Engineer: How does a binder grip a largely helical surface where glycine, alanine and leucine lie among charged side chains? It has to cover the nonpolar patches without stranding the charges away from water. Here the target is a bacterial DUF4242 domain-containing protein, and the binder is a nanobody.

Target sequence: MSYFVVQRDLPGITPDQLTGAGLRAKTCAAEMSQEGQPLRWLRSYFLPEKEQTHCYFEGPNIEAVKELNQRAQIPFSSIFEVQELTPEVV

Starting nanobody: EVQLVESGGGLVQPGGSLTLSCAASGSTSSIDPMAWYRQAPGKKRELVAGISSFGITVYMDSVKGRFTISRDNAKNSVYLQMNSLRAEDTAVYYCAAVDSEGSWYFYWGQGTLVTVSS

The two are predicted to dock like this:
Amino acid sequence: MSYFVVQRDLPGITPDQLTGAGLRAKTCAAEMSQEGQPLRWLRSYFLPEKEQTHCYFEGPNIEAVKELNQRAQIPFSSIFEVQELTPEVV
Amino acid sequence: EVQLVESGGGLVQPGGSLTLSCAASGSTSSIDPMAWYRQAPGKKRELVAGISSFGITVYMDSVKGRFTISRDNAKNSVYLQMNSLRAEDTAVYYCAAVDSEGSWYFYWGQGTLVTVSS
């Protein structure tokens, strides 16, 4: 299992639309996990001045993360693998 | 344009049960998922349960095993069976729905009050 970041440009998105997109992502991740592709949405940061989100997932591979976003119909500009660094582990 | 109407709230004793209902009307052909949220006084609104059009469910941890969400796609309706109710379940419960066709408009109703008296 690895960590991934999904970057999205969401010009004009409203708080209610962000909530709806999140609920879509949550139910699509549950569907894919039931199908044998374990995915977890960990957290997202919305950058209001840039109208962008940085969304973090745990999953088996980048293809699973891409499939989630395609199934949920949430646009993204990039997906790449990341490593988590926290104050507790440095 | 989607309208959501909740019903089934009321006063119940701890350990009791209630069933909440929500009917969606209007432009409902692309609604997926539907969900229940709740908000207690002085607290943030929180997701209680969600259900996809294919019947896949998600629950908050504190309600797993006690609450069951179900959906009738033909009626565009969602239900929340609440069992083993506790005082902390007291809240206004809101039905919610998401447009799945790329807009993600989040619709929700006016809410129905559930009071669990100790």

Analyst: All the structures and binding effects I describe come from a structure prediction model, and none is a laboratory measurement. Numbering runs sequentially along each chain, without an antibody scheme.

At the start, the binder's CDR1 loop pairs Asp32 with target Arg24, while CDR2 reaches target Glu31 through Ser52. In CDR3, Trp104 lies over target Gly20 and Ala21. Each design is compared with the baseline, meaning the best design so far.

Engineer: What does Ser52→Lys + Val58→Tyr do in CDR2?

Analyst: The pair is predicted to destabilize the complex severely. In the baseline, Ser52 hydrogen-bonds to target Glu31, and Val58 rests against target Lys26 and Thr27. The variant has no reliable pose. Both new side chains are larger, so crowding is plausible, but neither replacement can be blamed individually.

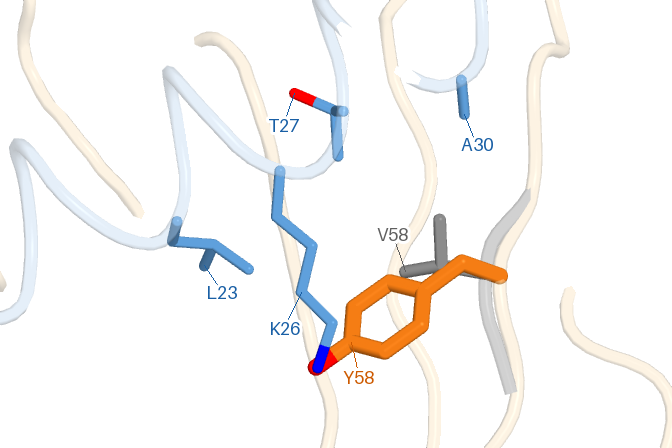
Val58→Tyr is overlaid on the baseline pose, with the old side chain gray, the new one orange, and target Leu23, Lys26, Thr27 and Ala30 blue. Only one of the repeated predictions is pictured each time, with dashes for its possible hydrogen bonds; only those that persist from model to model count as bonds in the text.

Engineer: And Trp104→Thr, in CDR3?

Analyst: A large destabilization is predicted. The tryptophan spans target Ile13, Gln17, Gly20, Ala21, Ile74 and Pro75. Glycine and alanine leave room on a helix for a broad ring, and threonine is probably too small to fill it. The model cannot place this variant with confidence.

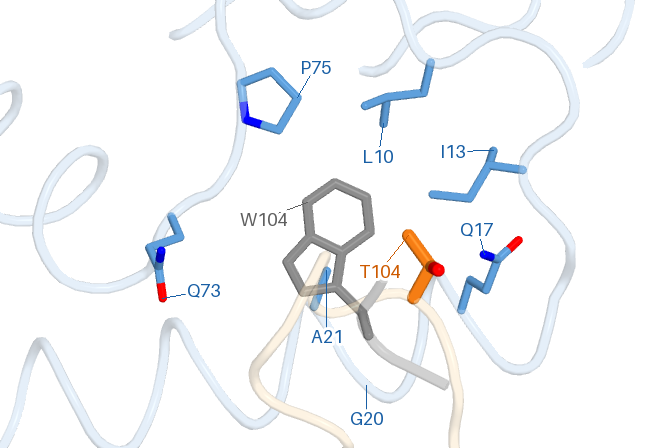
Trp104→Thr is overlaid on the baseline pose near target Ile13, Gly20, Ala21 and Pro75.

Engineer: How about Ala35→Tyr, in CDR1?

Analyst: It is predicted to destabilize the complex strongly. Ala35 only grazes target Leu23, and with tyrosine no dependable arrangement emerges. My inference is that a residue can make little contact and still have little room to grow.

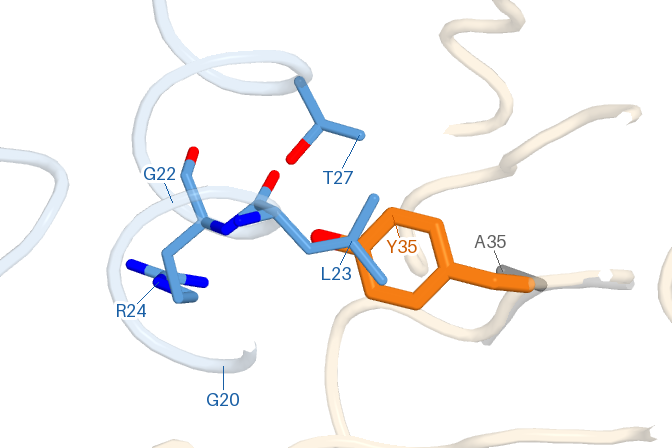
Ala35→Tyr is overlaid on the baseline pose beside target Gly20, Leu23, Arg24 and Thr27.

Engineer: What happens with Ser52→Thr?

Analyst: Predicted stability is about the same, so serine stays. The hydrogen bond to target Glu31 gives way to packing against target Thr27. Threonine's extra methyl group may repay the lost bond, or that bond may contribute little.

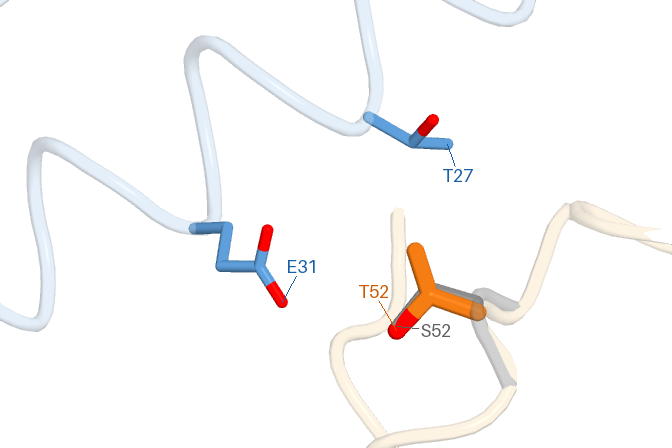
Ser52→Thr is shown with target Thr27 and Glu31.

Engineer: Does Val58→Leu make a difference?

Analyst: It is predicted to be neutral, and is not carried forward. Both side chains lean on target Lys26 and Thr27. Either seems able to cover the nonpolar parts of those residues, with no evident reward for the extra carbon.

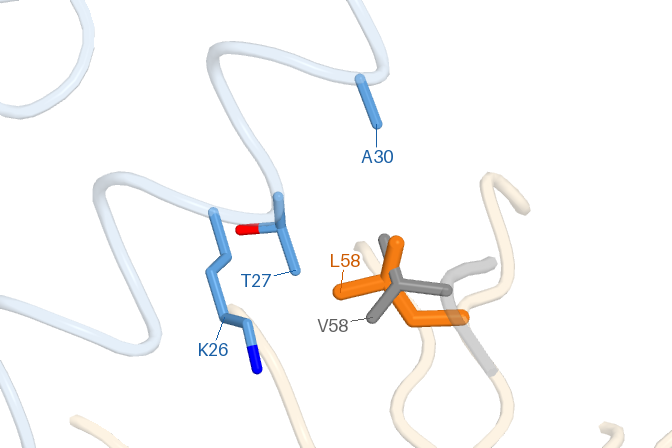
Val58→Leu appears beside target Lys26, Thr27 and Ala30.

Engineer: What about Asp32→Met + Thr57→Ser, across CDR1 and CDR2?

Analyst: Together they are predicted to destabilize the complex greatly, leaving the pose uncertain. Asp32 has a salt bridge and a backbone hydrogen bond with target Arg24, whereas Thr57 has no consistent target contact. Losing the charge pair is the likelier cause, though this design does not separate the replacements.

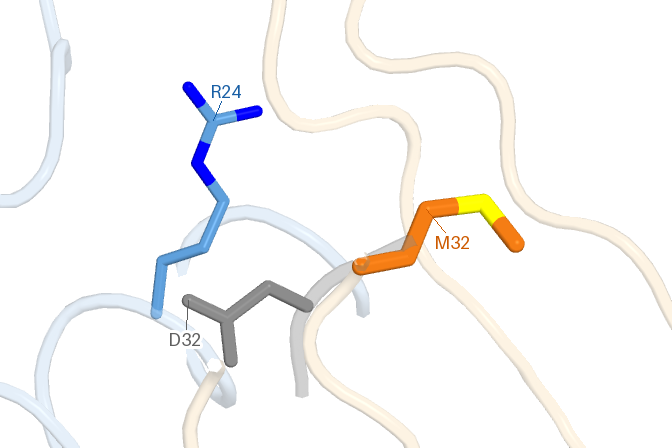
Asp32→Met is shown with target Arg24.

Engineer: How does Trp104→Tyr fare?

Analyst: Tyrosine is predicted to destabilize the complex, though less than threonine does. Its contacts cannot be read reliably. A smaller ring may cover less of the patch around target Ile13, Ile74 and Pro75, and its hydroxyl may be poorly suited to that nonpolar setting.

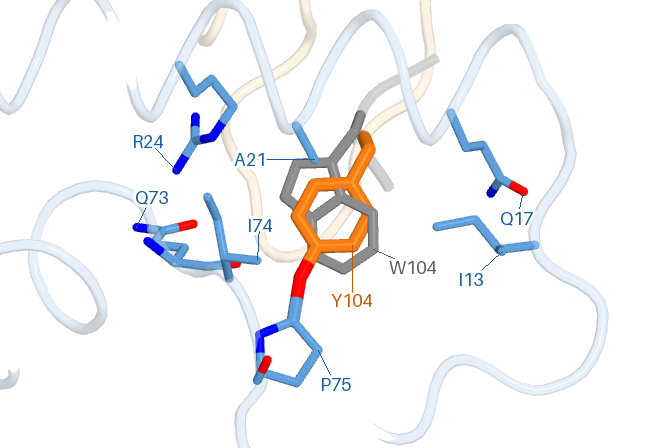
Trp104→Tyr appears among target Ile13, Gln17, Ala21, Ile74 and Pro75.

Engineer: And Ser52→Asp?

Analyst: The model predicts a less stable complex, so the starting design remains the baseline. Serine can donate a hydrogen bond to target Glu31, while aspartate would face it with another negative charge. Repulsion is a reasonable reading, although there is no trustworthy pose to confirm it.

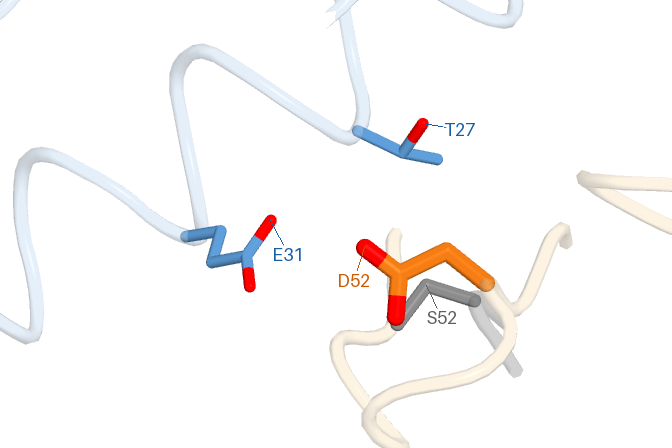
Ser52→Asp is drawn beside target Thr27 and Glu31.

Engineer: What does Ser103→Arg do in CDR3?

Analyst: It is predicted to stabilize the complex, and this design becomes the baseline. Serine makes a backbone hydrogen bond with target Gln17. Arginine instead bonds to the backbone of target Pro11, in a neighboring loop. Its length and hydrogen-bond donors probably let it reach a carbonyl that serine cannot.

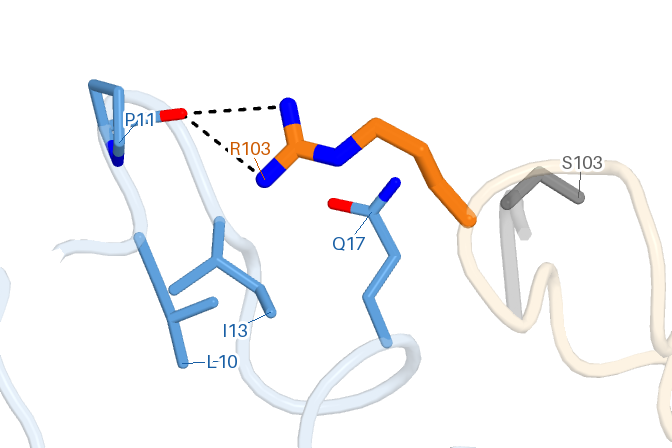
Ser103→Arg is shown with target Leu10, Pro11, Ile13 and Gln17.

Engineer: How about Phe54→Arg, in CDR2?

Analyst: This replacement is predicted to stabilize the complex, and joins Arg103 in the baseline. Phenylalanine hardly meets target Glu31, but arginine lies against it and forms salt bridges with both Glu31 and Glu35. The target's positive Arg71 is also close, yet attraction to the acidic pair appears to outweigh that repulsion.

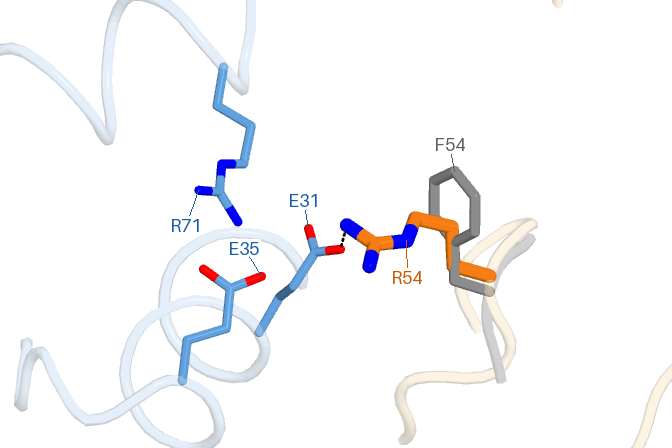
Phe54→Arg appears with target Glu31, Glu35 and Arg71.

Engineer: What follows from Pro33→Tyr, in CDR1?

Analyst: A sharp destabilization is predicted. Proline nestles against target Leu23, Arg24 and Thr27, and the variant has no convincing docked position. Tyrosine may be too bulky there. Losing proline's backbone constraint could also loosen the loop that presents the binder's Asp32.

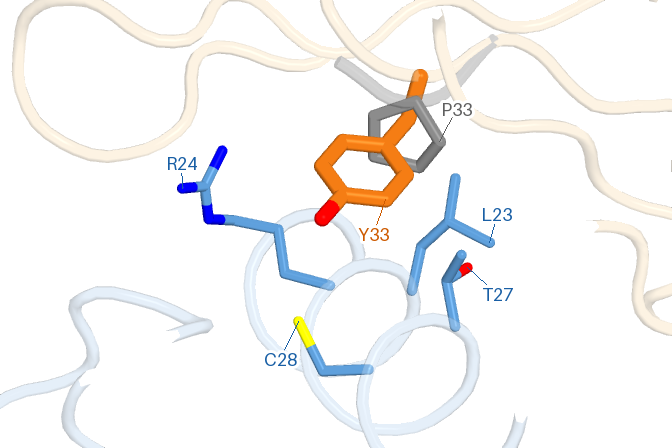
Pro33→Tyr is drawn near target Leu23, Arg24, Thr27 and Cys28.

Engineer: What does Ala35→Tyr do now that both arginines are present?

Analyst: It is again predicted to destabilize the complex severely. Alanine's light touch on target Leu23 is replaced by an unresolved pose. The arginines do not rescue it, which fits a local shortage of space.

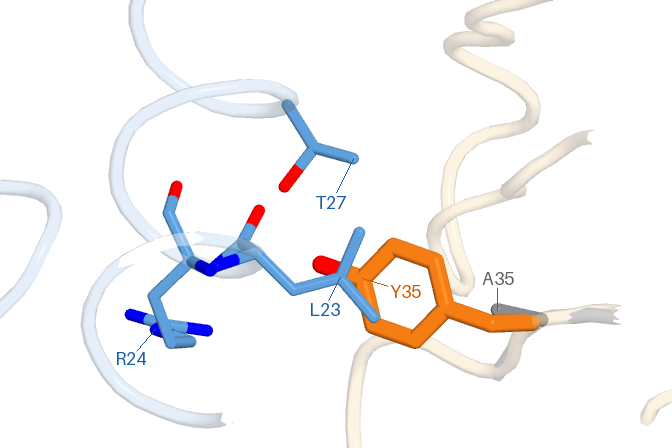
Ala35→Tyr is overlaid on the baseline pose with target Leu23, Arg24 and Thr27.

Engineer: And Ser52→Ala?

Analyst: The prediction is essentially unchanged, and the baseline stands. In this baseline, serine only brushes target Thr27, and alanine lightly touches both Thr27 and Glu31. Elsewhere, binder Ile56 gains contact with target Gln34, while binder Val58 loses target Thr27. The hydroxyl therefore looks dispensable here.

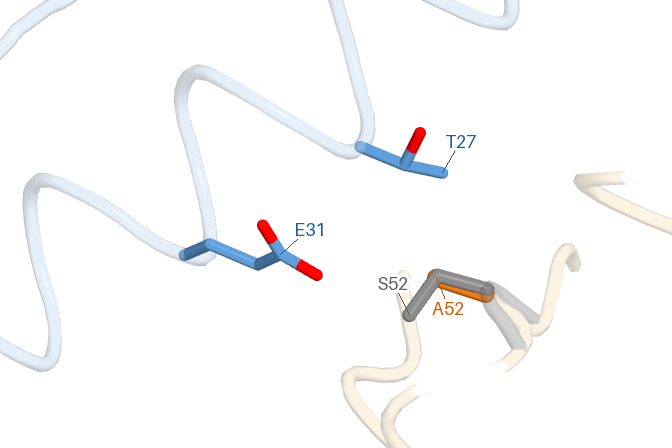
Ser52→Ala appears beside target Thr27 and Glu31.

Engineer: What is the effect of Ile56→Val, in CDR2?

Analyst: Valine is predicted to stabilize the complex and is carried forward. It keeps isoleucine's contacts with target Ala30 and Glu31 and adds Gln34. Binder Ser52 now presses against target Glu31, although binder Asp32 comes near that like charge and binder Val58 loses target Thr27. The shorter side chain may let the loop settle differently, but these mixed changes do not clearly explain the gain.

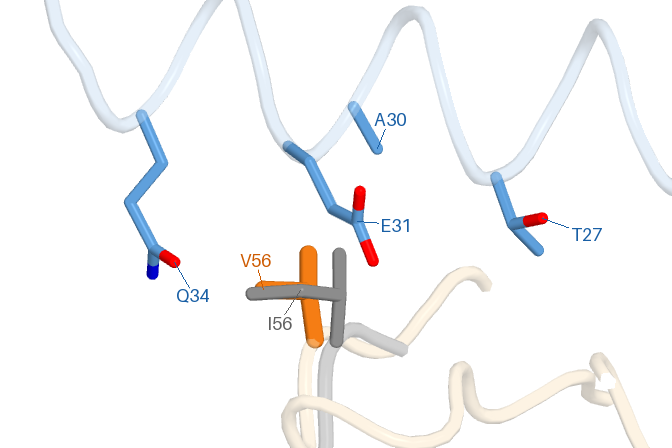
Ile56→Val is shown with target Thr27, Ala30, Glu31 and Gln34.

Engineer: How does Tyr105→Asp + Phe106→Val fare in CDR3?

Analyst: The pair is predicted to stabilize the complex, and both enter the baseline. Tyr105 scarcely reaches target Gln17, whereas aspartate hydrogen-bonds to it. Phe106 rests on target Asp16, Thr19 and Gly20, which valine only skims.

Other binder residues adjust. Ala35 now packs against target Leu23, Arg103 meets target Gln17, and framework Trp108 hydrogen-bonds to target Asp16, while Trp104 loses a bond to the backbone of target Gln73. Removing the bulky rings may let their neighbors approach, but neither replacement can take the credit alone.

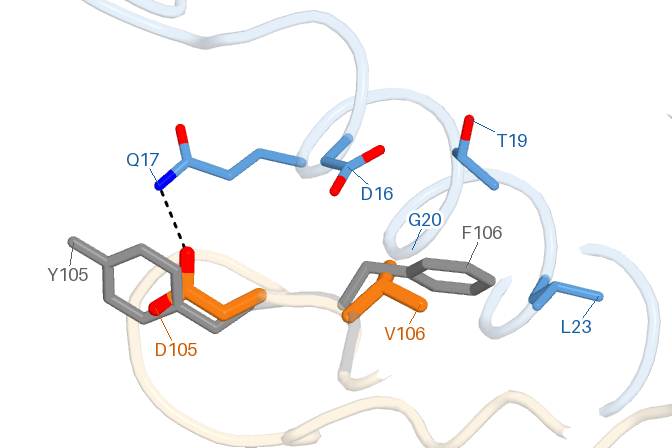
Tyr105→Asp + Phe106→Val is drawn with target Asp16, Gln17, Thr19, Gly20 and Leu23.

Engineer: What about Trp104→Phe?

Analyst: Computed stability holds roughly level, and tryptophan stays. Phenylalanine keeps target Gly20, Ala21 and Ile74, trading Leu10, Ile13 and Pro75 for Arg24 and Gln73. Binder Asp32 also loses its backbone hydrogen bond with target Arg24. A nonpolar aromatic ring seems sufficient. That points toward tyrosine's hydroxyl, more than its size, as the earlier difficulty, although the baselines differ.

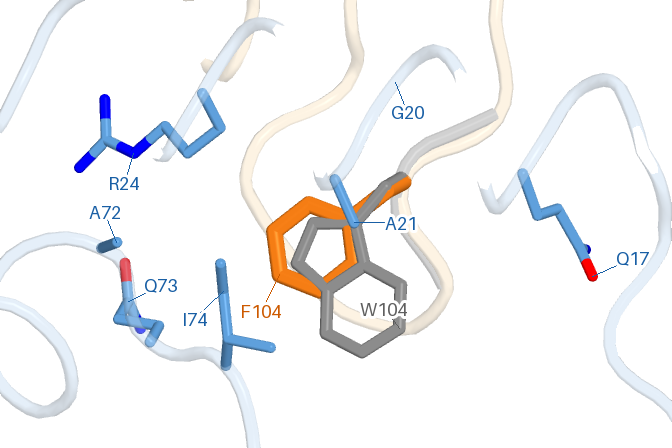
Trp104→Phe appears among target Gly20, Ala21, Arg24, Gln73 and Ile74.

Engineer: And Val56→Ala?

Analyst: It is predicted neither to stabilize nor to destabilize the complex appreciably, so valine remains. Alanine still touches target Ala30 and Glu31 but gives up Gln34. That suggests the Gln34 contact alone does not account for valine's advantage over isoleucine.

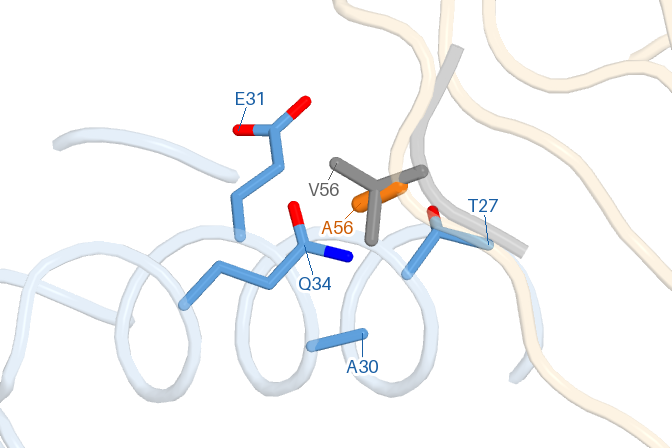
Val56→Ala is shown near target Thr27, Ala30, Glu31 and Gln34.

Engineer: What does Ser52→Thr do on this baseline?

Analyst: Little change is predicted, and serine is retained. Both residues touch and hydrogen-bond to target Glu31, and threonine adds target Thr27. Binder Val58 regains that same Thr27, and binder Trp104 recovers its bond to the backbone of target Gln73, but binder Ala35 loses its packing on target Leu23. Added contacts need not add stability.

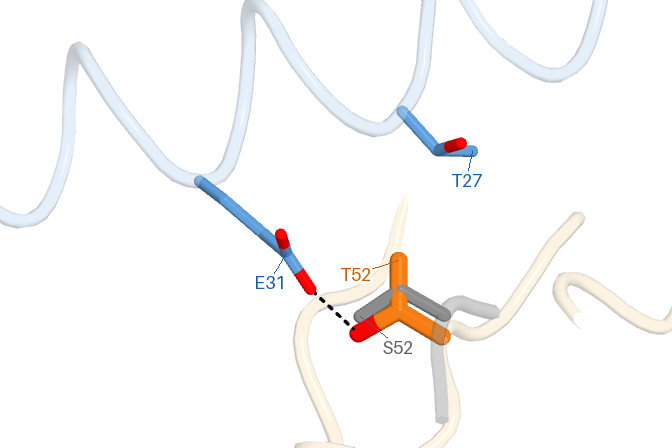
Ser52→Thr is drawn with target Thr27 and Glu31.

Engineer: Which design comes out best overall?

Analyst: The one carrying Phe54→Arg + Ile56→Val + Ser103→Arg + Tyr105→Asp + Phe106→Val. Together these are predicted to stabilize the complex greatly relative to the start, with a confidently modelled interface.

Its sequence is: EVQLVESGGGLVQPGGSLTLSCAASGSTSSIDPMAWYRQAPGKKRELVAGISSRGVTVYMDSVKGRFTISRDNAKNSVYLQMNSLRAEDTAVYYCAAVDSEGRWDVYWGQGTLVTVSS

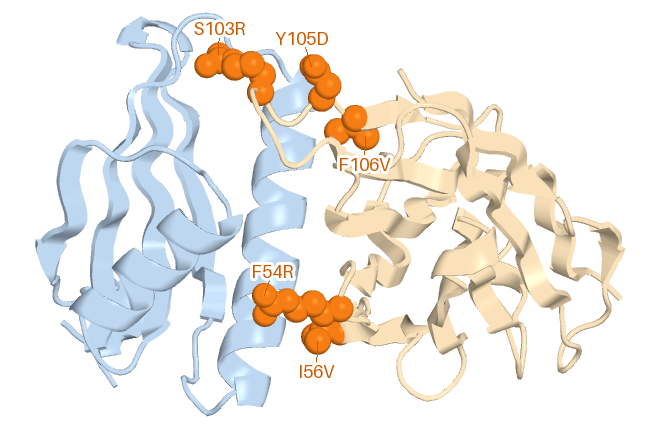
The whole final complex shows the target in pale blue and the binder in pale orange, with side chains that differ from the start as orange spheres.

Engineer: So what does this target want from a binder?

Analyst: The predictions favor a close nonpolar fit bordered by matched charges. Binder position 104 suits tryptophan or phenylalanine over target Gly20, Ala21 and Ile74. Compact Pro33 and Ala35 cover target Leu23, alongside the binder's framework Tyr37 and Leu47. In CDR2, the favored choices are a small uncharged residue at 52, valine or alanine at 56, and valine or leucine at 58.

Around that center, the model favors Arg54 facing target Glu31 and Glu35, Arg103 reaching the backbone of target Pro11, and probably Asp32 against target Arg24. Binder Asp105, bonded to target Gln17, is supported only in combination with Val106. On the binder, the predictions argue against tyrosine at 33 or 35, threonine or tyrosine at 104, a negative charge at 52, and Lys52 together with Tyr58.